# Editing a nanobody against a bacterial DUF2007 protein

The starting design is a 124-residue nanobody with no well-defined position on its target, a bacterial DUF2007 domain-containing protein. The structures and binding changes here all come from computation, and no measurement has confirmed them.

Target sequence: MDNREVMLIDSIDKAKKDRLEKLLLKNNISYFERSKGDHGFFSKSSNRKYSIYVHIDSLERAKSILEEM

Starting nanobody: QVQLVESGGGLVQAGGSLKVSCAASGRSIDLKNMAWFRQAPGKEREFVSGITHSGSTYYADSVKGRFTISRDNTKNTVSLQMDSLKPEDTAVYYCAALRWTLNDIRKPENVGYWGQGTQVTVSS

Backbone model:
């Protein structure tokens, strides 16, 4: 069950993440994100890298969105 | 759709240098993994160099130390600086954009868009 979410893209900055998430939402694709450095009170958001995950049933649609970006 | 146009090819003497460039249009390449492949007459297209959307670089063993790939996302370009050229580097060089960022950048079957190619000829 839980292994149904798969990584769509890794290691993107906040601007790229925000743009991708906007497109995924526009296309009714549920997603979640993970970031490195989330646990530090003094971490700068501009240095964070993000990974985006989608349900495996949405992967091919999400890959098409990336290709068109 | 992204369209890829290579430029900068030509004739150069062995030991010389040349820079080929790939201009992308239609879409930004900032989230795409990009690569250079080459094809000599009668041979299969082979991986030369790649650069991921996050900036990591990859090189075929035959060019490592001599070639340098770079990208400029503000100009929507990828470039390959080729130094210490050998006659064996003679080929048509193709710019490539991968279909998905987690695909193996070295595999031509993972390419979604190809350029038309630019000829590089290295004379002895």
């Amino acid at each position: 069950m839980d292994n149904r979410e798969v990584m769509l893209i890794d290691s993107i900055d906040k601007a790229k993440k925000d743009r991708l998430e906007k497109l995924l939402l526009k296309n009714n694709i549920s997603y979640f994100e993970r970031s490195k450095g989330d646990h530090g009170f003094f971490s700068k958001s501009s240095n964070r890298k993000y990974s985006i995950y989608v349900h495996i049933d949405s992967l091919e649609r999400a890959k098409s969105i990336l290709e068109e970006m | 759709q992204v369209q890829l146009v290579e430029s900068g090819g030509g004739l150069v003497q062995a030991g010389g240098s040349l820079k080929v460039s790939c201009a992308a249009s239609g879409r930004s390449i900032d989230l795409k993994n990009m690569a250079w492949f080459r094809q000599a007459p009668g041979k299969e297209r082979e991986f030369v160099s790649g650069i991921t959307h996050s900036g990591s670089t990859y090189y075929a063993d035959s060019v490592k130390g001599r070639f340098t790939i770079s990208r400029d996302n503000t100009k929507n370009t990828v470039s390959l600086q080729m130094d210490s050229l050998k006659p064996e580097d003679t080929a048509v060089y193709y710019c490539a954009a991968l279909r998905w960022t987690l695909n193996d950048i070295r595999k031509p079957e993972n390419v979604g868009y190809w350029g038309q190619g630019t000829q590089v000829t290295v004379s002895s």

Numbering runs sequentially along each chain, without an antibody numbering scheme. Every edit is to the nanobody and is made on the best design so far, the working design.

## 1. R99P+L102I

Arg99 and Leu102 sit in CDR3, with no contacts that can yet be assigned. What does R99P+L102I do to the strength of the complex?

Prediction: It weakens it.

The nanobody still finds no settled position, so contacts cannot explain the drop. The starting design stays.

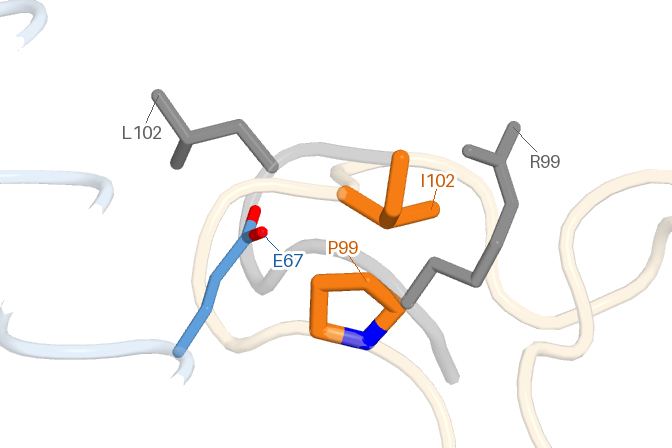
R99P+L102I near target Glu67, with old side chains gray, new ones orange and target residues blue. In every panel, a dashed line is a polar contact in that particular model; the description keeps to bonds found in a majority of the models.

## 2. L31Y+R99H

Leu31 in CDR1 also lacks known partners. Does changing it along with Arg99, as L31Y+R99H, enhance binding?

Prediction: Yes, greatly.

A defined interface appears. Tyr31 packs against target Lys16, Leu66 and Met69 and hydrogen-bonds to the Lys16 backbone, while His99 grazes target Glu67. Tyrosine's broad ring and polar tip plausibly suit this partly greasy patch, though the edits share the credit. Both enter the working design.

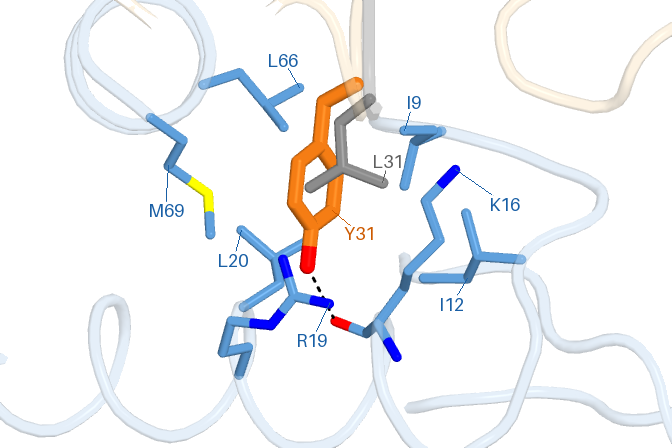
L31Y with target Ile9, Ile12, Lys16, Arg19, Leu20, Leu66 and Met69.

## 3. Y31L+K32M

Beside Tyr31 and its patch, Lys32 forms a salt bridge with target Glu67. Is Y31L+K32M a stronger or weaker binder than the working design?

Prediction: Much weaker.

The interface can no longer be placed. Leucine lacks the ring and hydroxyl, and methionine lacks the charge. Either loss could be responsible.

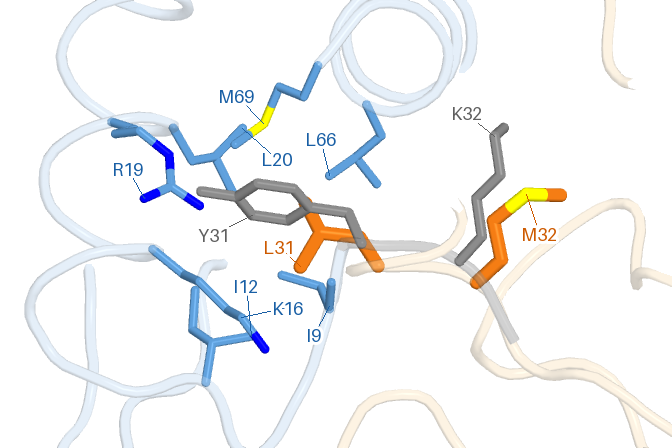
Y31L+K32M with target Ile9, Ile12, Lys16, Arg19, Leu20, Leu66 and Met69.

## 4. Y31R+Y113N

Tyr31 lies against the target's helices, and Tyr113 in CDR3 both packs against and hydrogen-bonds to target Glu67. How does Y31R+Y113N affect the complex?

Prediction: It weakens it sharply.

No reliable arrangement emerges. Arginine would bring positive charge near target Lys16 and Arg19, and asparagine may be too short to replace Tyr113, but the effects cannot be separated.

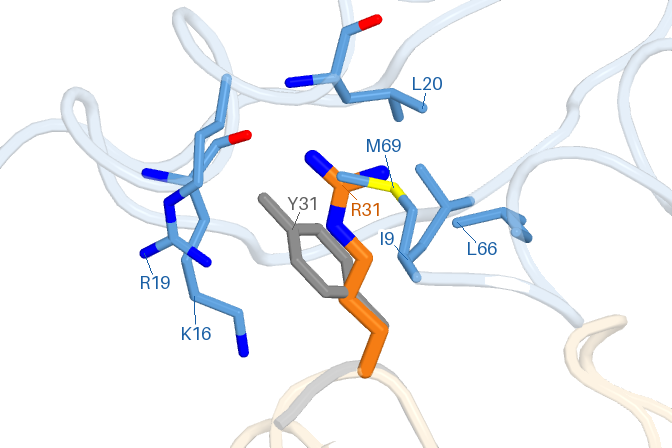
Y31R overlaid near target Ile9, Lys16, Arg19, Leu20, Leu66 and Met69.

## 5. S28F

Ser28 in CDR1 only brushes Met69, the target's last residue. Does S28F enhance binding?

Prediction: No, it greatly reduces binding.

This edit alone leaves the docking uncertain. A light contact need not mean spare room: the phenyl ring may crowd the target or reshape CDR1.

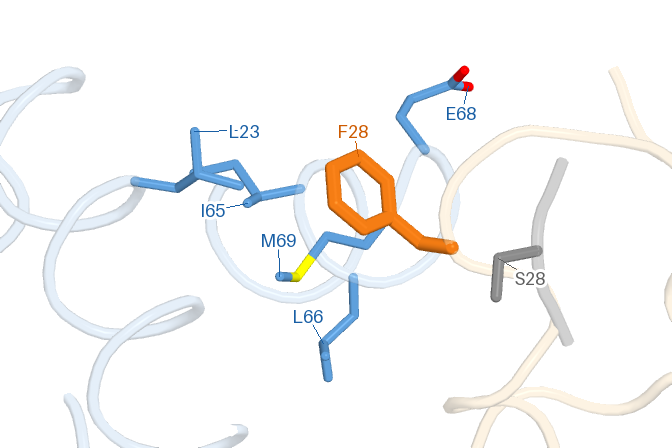
S28F overlaid near target Leu23, Ile65, Leu66, Glu68 and Met69.

## 6. R27D+L102V

Arg27 in CDR1 packs against target Glu68, forms a salt bridge with it and hydrogen-bonds to its backbone. Leu102 rests on target Met7. Is R27D+L102V stronger or weaker than the working design?

Prediction: Far weaker.

The nanobody loses its defined position. Aspartate could be repelled by target Glu67 and Glu68, while valine may fall short of Met7.

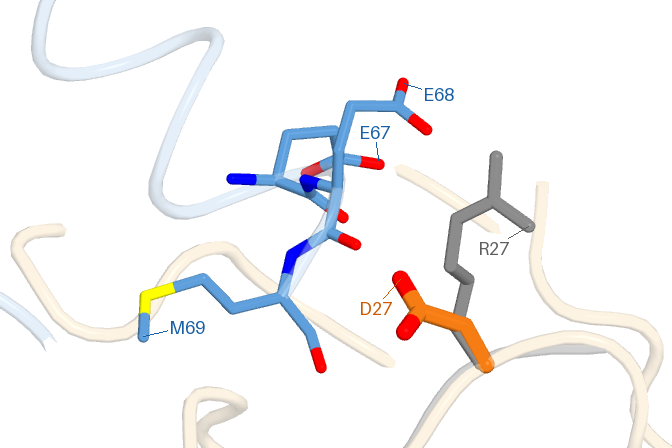
R27D overlaid near target Glu67, Glu68 and Met69.

## 7. K32Y

Lys32 pairs with Glu67 on a target helix. What does K32Y do to the strength of the complex?

Prediction: It weakens it greatly.

The complex has no dependable geometry. A flexible, positively charged side chain probably suits this acidic spot better than a bulky neutral ring.

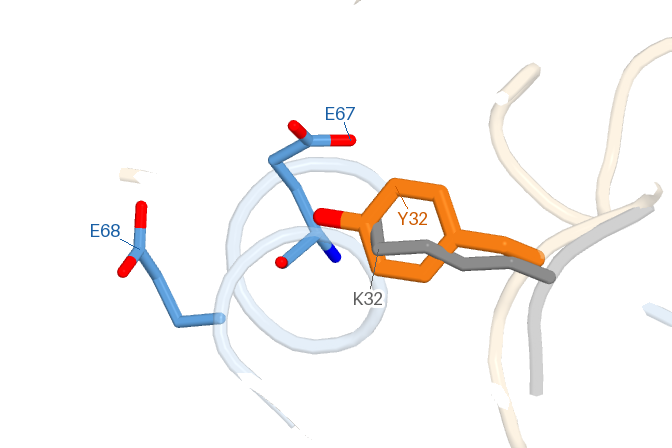
K32Y overlaid near target Glu67 and Glu68.

## 8. L102K

Leu102 packs against Met7 on a target strand. Does L102K enhance binding?

Prediction: No, binding falls steeply.

Where the nanobody sits becomes unclear. A charge is probably costly at this hydrophobic contact. Isoleucine and valine also appeared in losing designs, so leucine's shape may matter too, although both came with other edits.

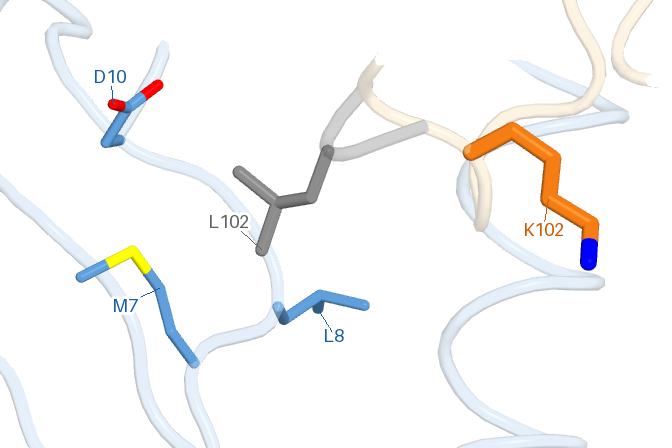
L102K overlaid near target Met7, Leu8 and Asp10.

## 9. K32H+H53L

Lys32 supplies the salt bridge to target Glu67. His53 in CDR2 packs against target Ile9 and hydrogen-bonds to the Asp10 backbone, while its own backbone bonds to target Lys16. Is K32H+H53L stronger or weaker than the working design?

Prediction: Weaker by a wide margin.

No clear interface survives. Histidine at 32 is shorter and mostly neutral, and leucine's side chain at 53 cannot hydrogen-bond. Either could hurt.

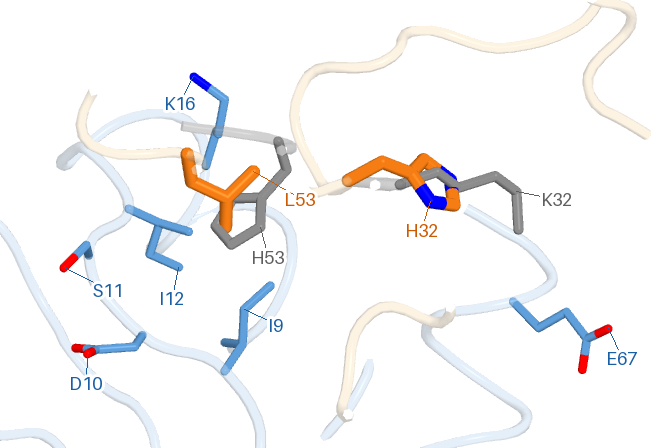
K32H+H53L with target Ile9, Asp10, Ser11, Ile12, Lys16 and Glu67.

## 10. R27A+S54I

Arg27 engages target Glu68, and Ser54 in CDR2 packs against target Ser11. What does R27A+S54I do to the complex?

Prediction: It weakens it.

Ala27 only skims target Glu67, Glu68 and Met69, while Ile54 keeps the Ser11 contact. Nanobody Ser28 gains a backbone-to-backbone hydrogen bond with Met69, but Lys32 loses its salt bridge. That loss may contribute, as may placing greasy isoleucine against a polar serine.

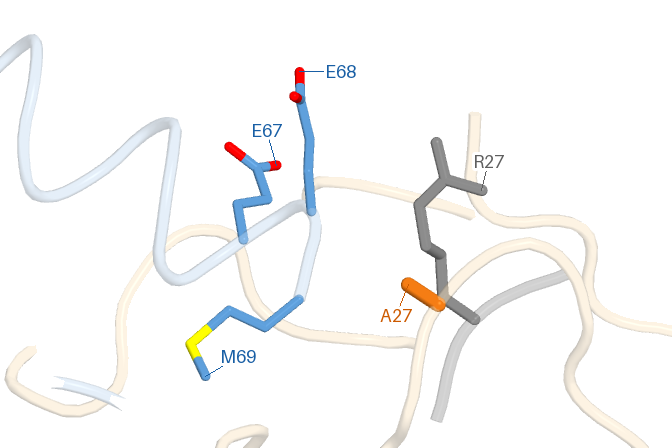
R27A with target Glu67, Glu68 and Met69.

## 11. R27N+K32Y

Arg27 and Lys32 form salt bridges with target Glu68 and Glu67, respectively. Does R27N+K32Y enhance binding?

Prediction: No, it reduces binding severely.

The nanobody cannot be placed with confidence. K32Y did that alone in design 7, so this result says little about asparagine at 27.

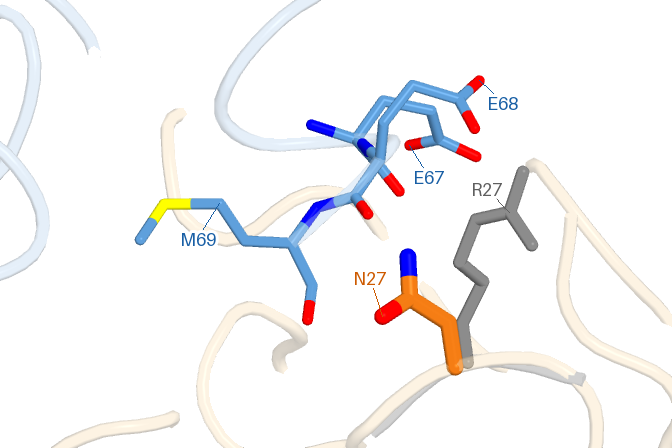
R27N overlaid near target Glu67, Glu68 and Met69.

## 12. Y31W

Tyr31 packs against target Lys16, Leu66 and Met69 and bonds to the Lys16 backbone. Is Y31W stronger or weaker than the working design?

Prediction: Neither, it is about on par.

Trp31 keeps that packing and reaches target Ile9, Ile12 and Leu20, but gives up the hydrogen bond. The extra hydrophobic contact may roughly offset the loss. Tyrosine stays.

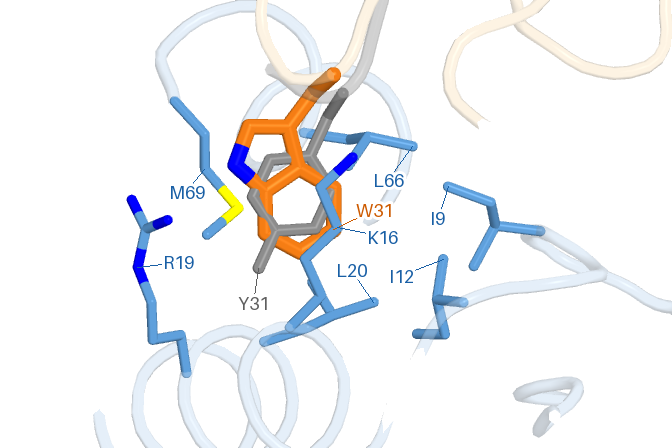
Y31W with target Ile9, Ile12, Lys16, Arg19, Leu20, Leu66 and Met69.

## 13. D30N+S54L

Asp30 in CDR1 forms a salt bridge with target Arg19, and its backbone hydrogen-bonds to target Lys16. Ser54 touches target Ser11. How does D30N+S54L change the strength of the complex?

Prediction: It lowers it sharply.

The docking becomes unreliable. Asparagine keeps aspartate's size but removes the charge, which makes the salt bridge a suspect. Leucine at 54 could also be responsible.

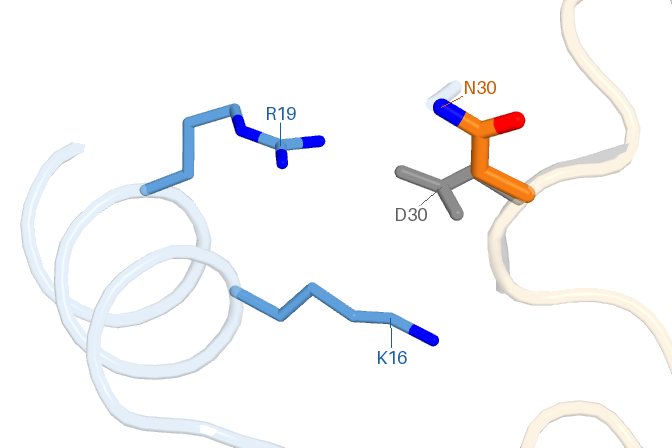
D30N overlaid near target Lys16 and Arg19.

## 14. D30Y+T101I

Asp30 faces target Lys16 and Arg19, while Thr101 in CDR3 packs against target Ile9. Does D30Y+T101I enhance binding?

Prediction: No, it reduces binding greatly.

No settled interface remains. Losing the acid at 30 again fits a need for negative charge there, though isoleucine's role at 101 is unresolved.

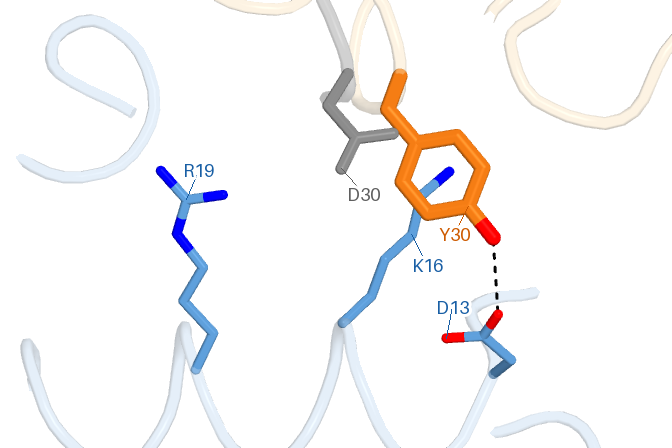
D30Y with target Asp13, Lys16 and Arg19.

## 15. R27N

Arg27 still has its salt bridge, backbone hydrogen bond and packing with target Glu68. Is R27N alone stronger or weaker than the working design?

Prediction: Stronger.

Asn27 only lightly touches target Glu67 and Glu68, so the contacts do not explain the gain. Exposed salt bridges can be worth little, and a compact, neutral polar residue may suit the loop better. R27N joins the working design.

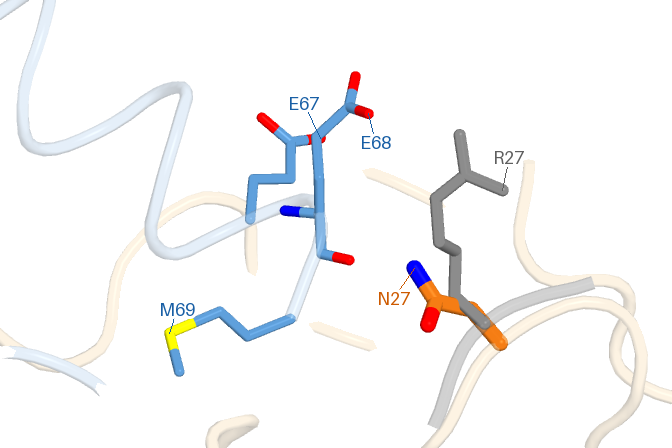
R27N with target Glu67, Glu68 and Met69.

## 16. S54D+T101P

Ser54 and Thr101 rest against the same target strand, at Ser11 and Ile9, respectively. What does S54D+T101P do to the strength of the complex?

Prediction: It strengthens it.

Asp54 keeps the Ser11 contact, and Pro101 packs against both Ile9 and target Leu66. Nanobody Tyr31 now reaches Ile9, and His53 reaches Ser11. Proline may stiffen CDR3 in a useful shape, but neither edit is tested alone. Both are carried forward.

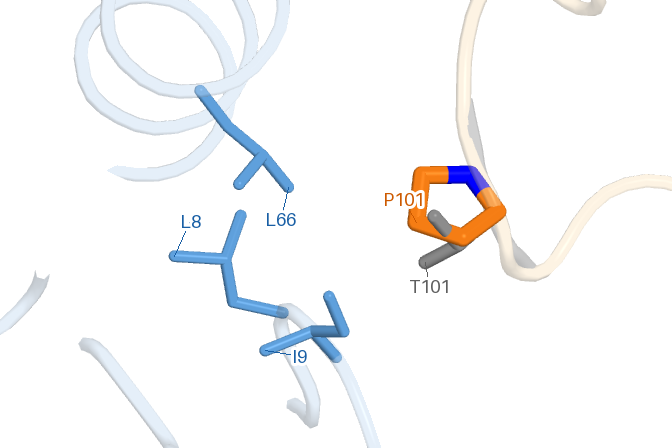
T101P with target Leu8, Ile9 and Leu66.

## 17. D54Q+Y113H

Asp54 packs against target Ser11, while Tyr113 packs against and hydrogen-bonds to target Glu67. Does D54Q+Y113H enhance binding?

Prediction: No, it reduces binding substantially.

Gln54 still touches Ser11, but nanobody His53 no longer does. His113 keeps the hydrogen bond to Glu67 and loses the packing. The smaller ring at 113 and the longer, neutral side chain at 54 could both contribute.

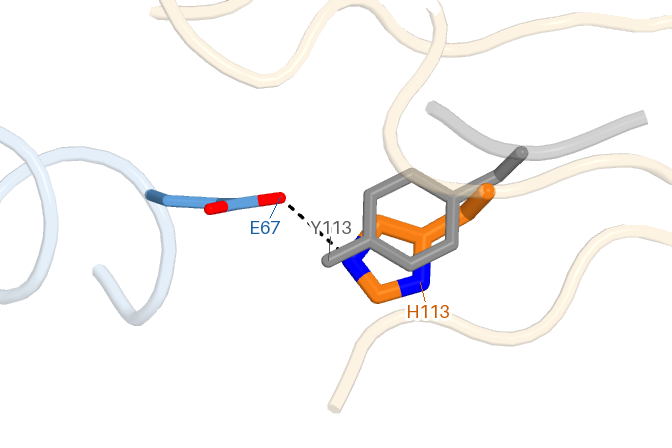
Y113H with target Glu67.

## 18. D54W

Asp54 sits against target Ser11. Is D54W stronger or weaker than the working design?

Prediction: Weaker.

Trp54 still packs against Ser11 but gains no new partner. This polar spot seems to offer a large hydrophobic ring little. Aspartate stays.

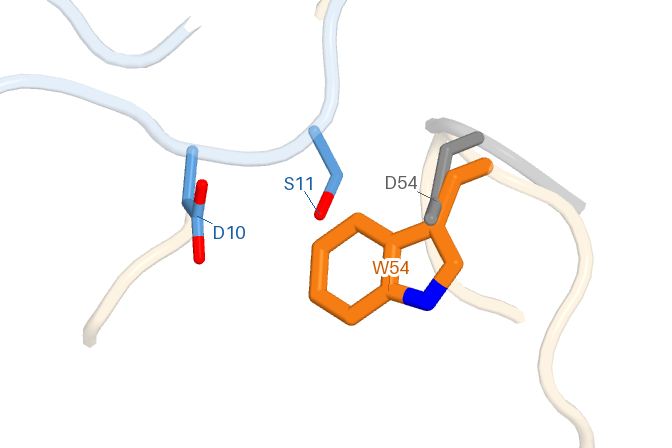
D54W with target Asp10 and Ser11.

## What this target wants

The best overall is design 16, carrying R27N+L31Y+S54D+R99H+T101P. It has a confidently modelled interface and is predicted to bind far better than the start.

Final nanobody: QVQLVESGGGLVQAGGSLKVSCAASGNSIDYKNMAWFRQAPGKEREFVSGITHDGSTYYADSVKGRFTISRDNTKNTVSLQMDSLKPEDTAVYYCAALHWPLNDIRKPENVGYWGQGTQVTVSS

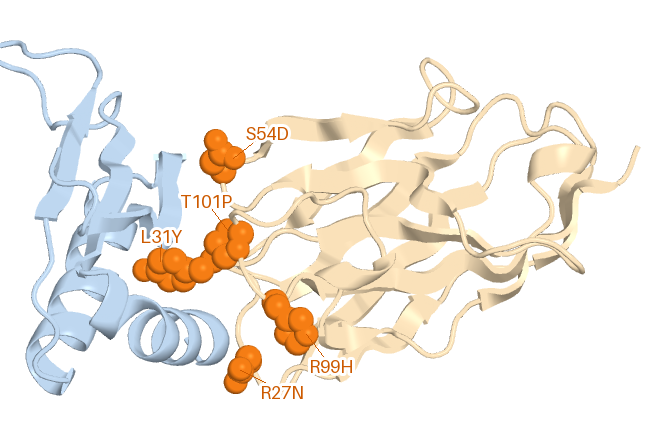
The whole final complex, with the target pale blue, the nanobody pale orange and side chains that differ from the start as orange spheres.

The predictions favor an aromatic residue at nanobody position 31, against the patch formed by target Ile9, Lys16, Leu66 and Met69. Tyrosine, which in the final model also hydrogen-bonds to Arg19 and the Lys16 backbone, is the one retained, though tryptophan does about as well when tried.

Nonpolar CDR3 residues extend the packing. Pro101 meets target Ile9 and Leu66, and Leu102 covers target Met7, Leu8 and Ile9. Trp100, never varied, packs against target Leu8, Leu59 and Lys63 and bonds to the Leu8 backbone.

Around this core, the predictions favor matched polar groups. Nanobody Asp30 pairs with target Arg19, and His53 bonds to the target's Asp10 backbone. Target Glu67 takes hydrogen bonds from His99 and Tyr113, and Lys32 finishes bonded to its backbone in place of the earlier salt bridge. Small polar residues fare best at the edges, with Asn27 by target Glu68 and Asp54 by target Ser11.

The clearest things to avoid, each predicted to weaken binding on its own, are phenylalanine at 28, tyrosine at 32, tryptophan at 54 and lysine at 102. Replacing Asp30, His53 or Tyr113 also looks risky, though that evidence comes only from paired edits.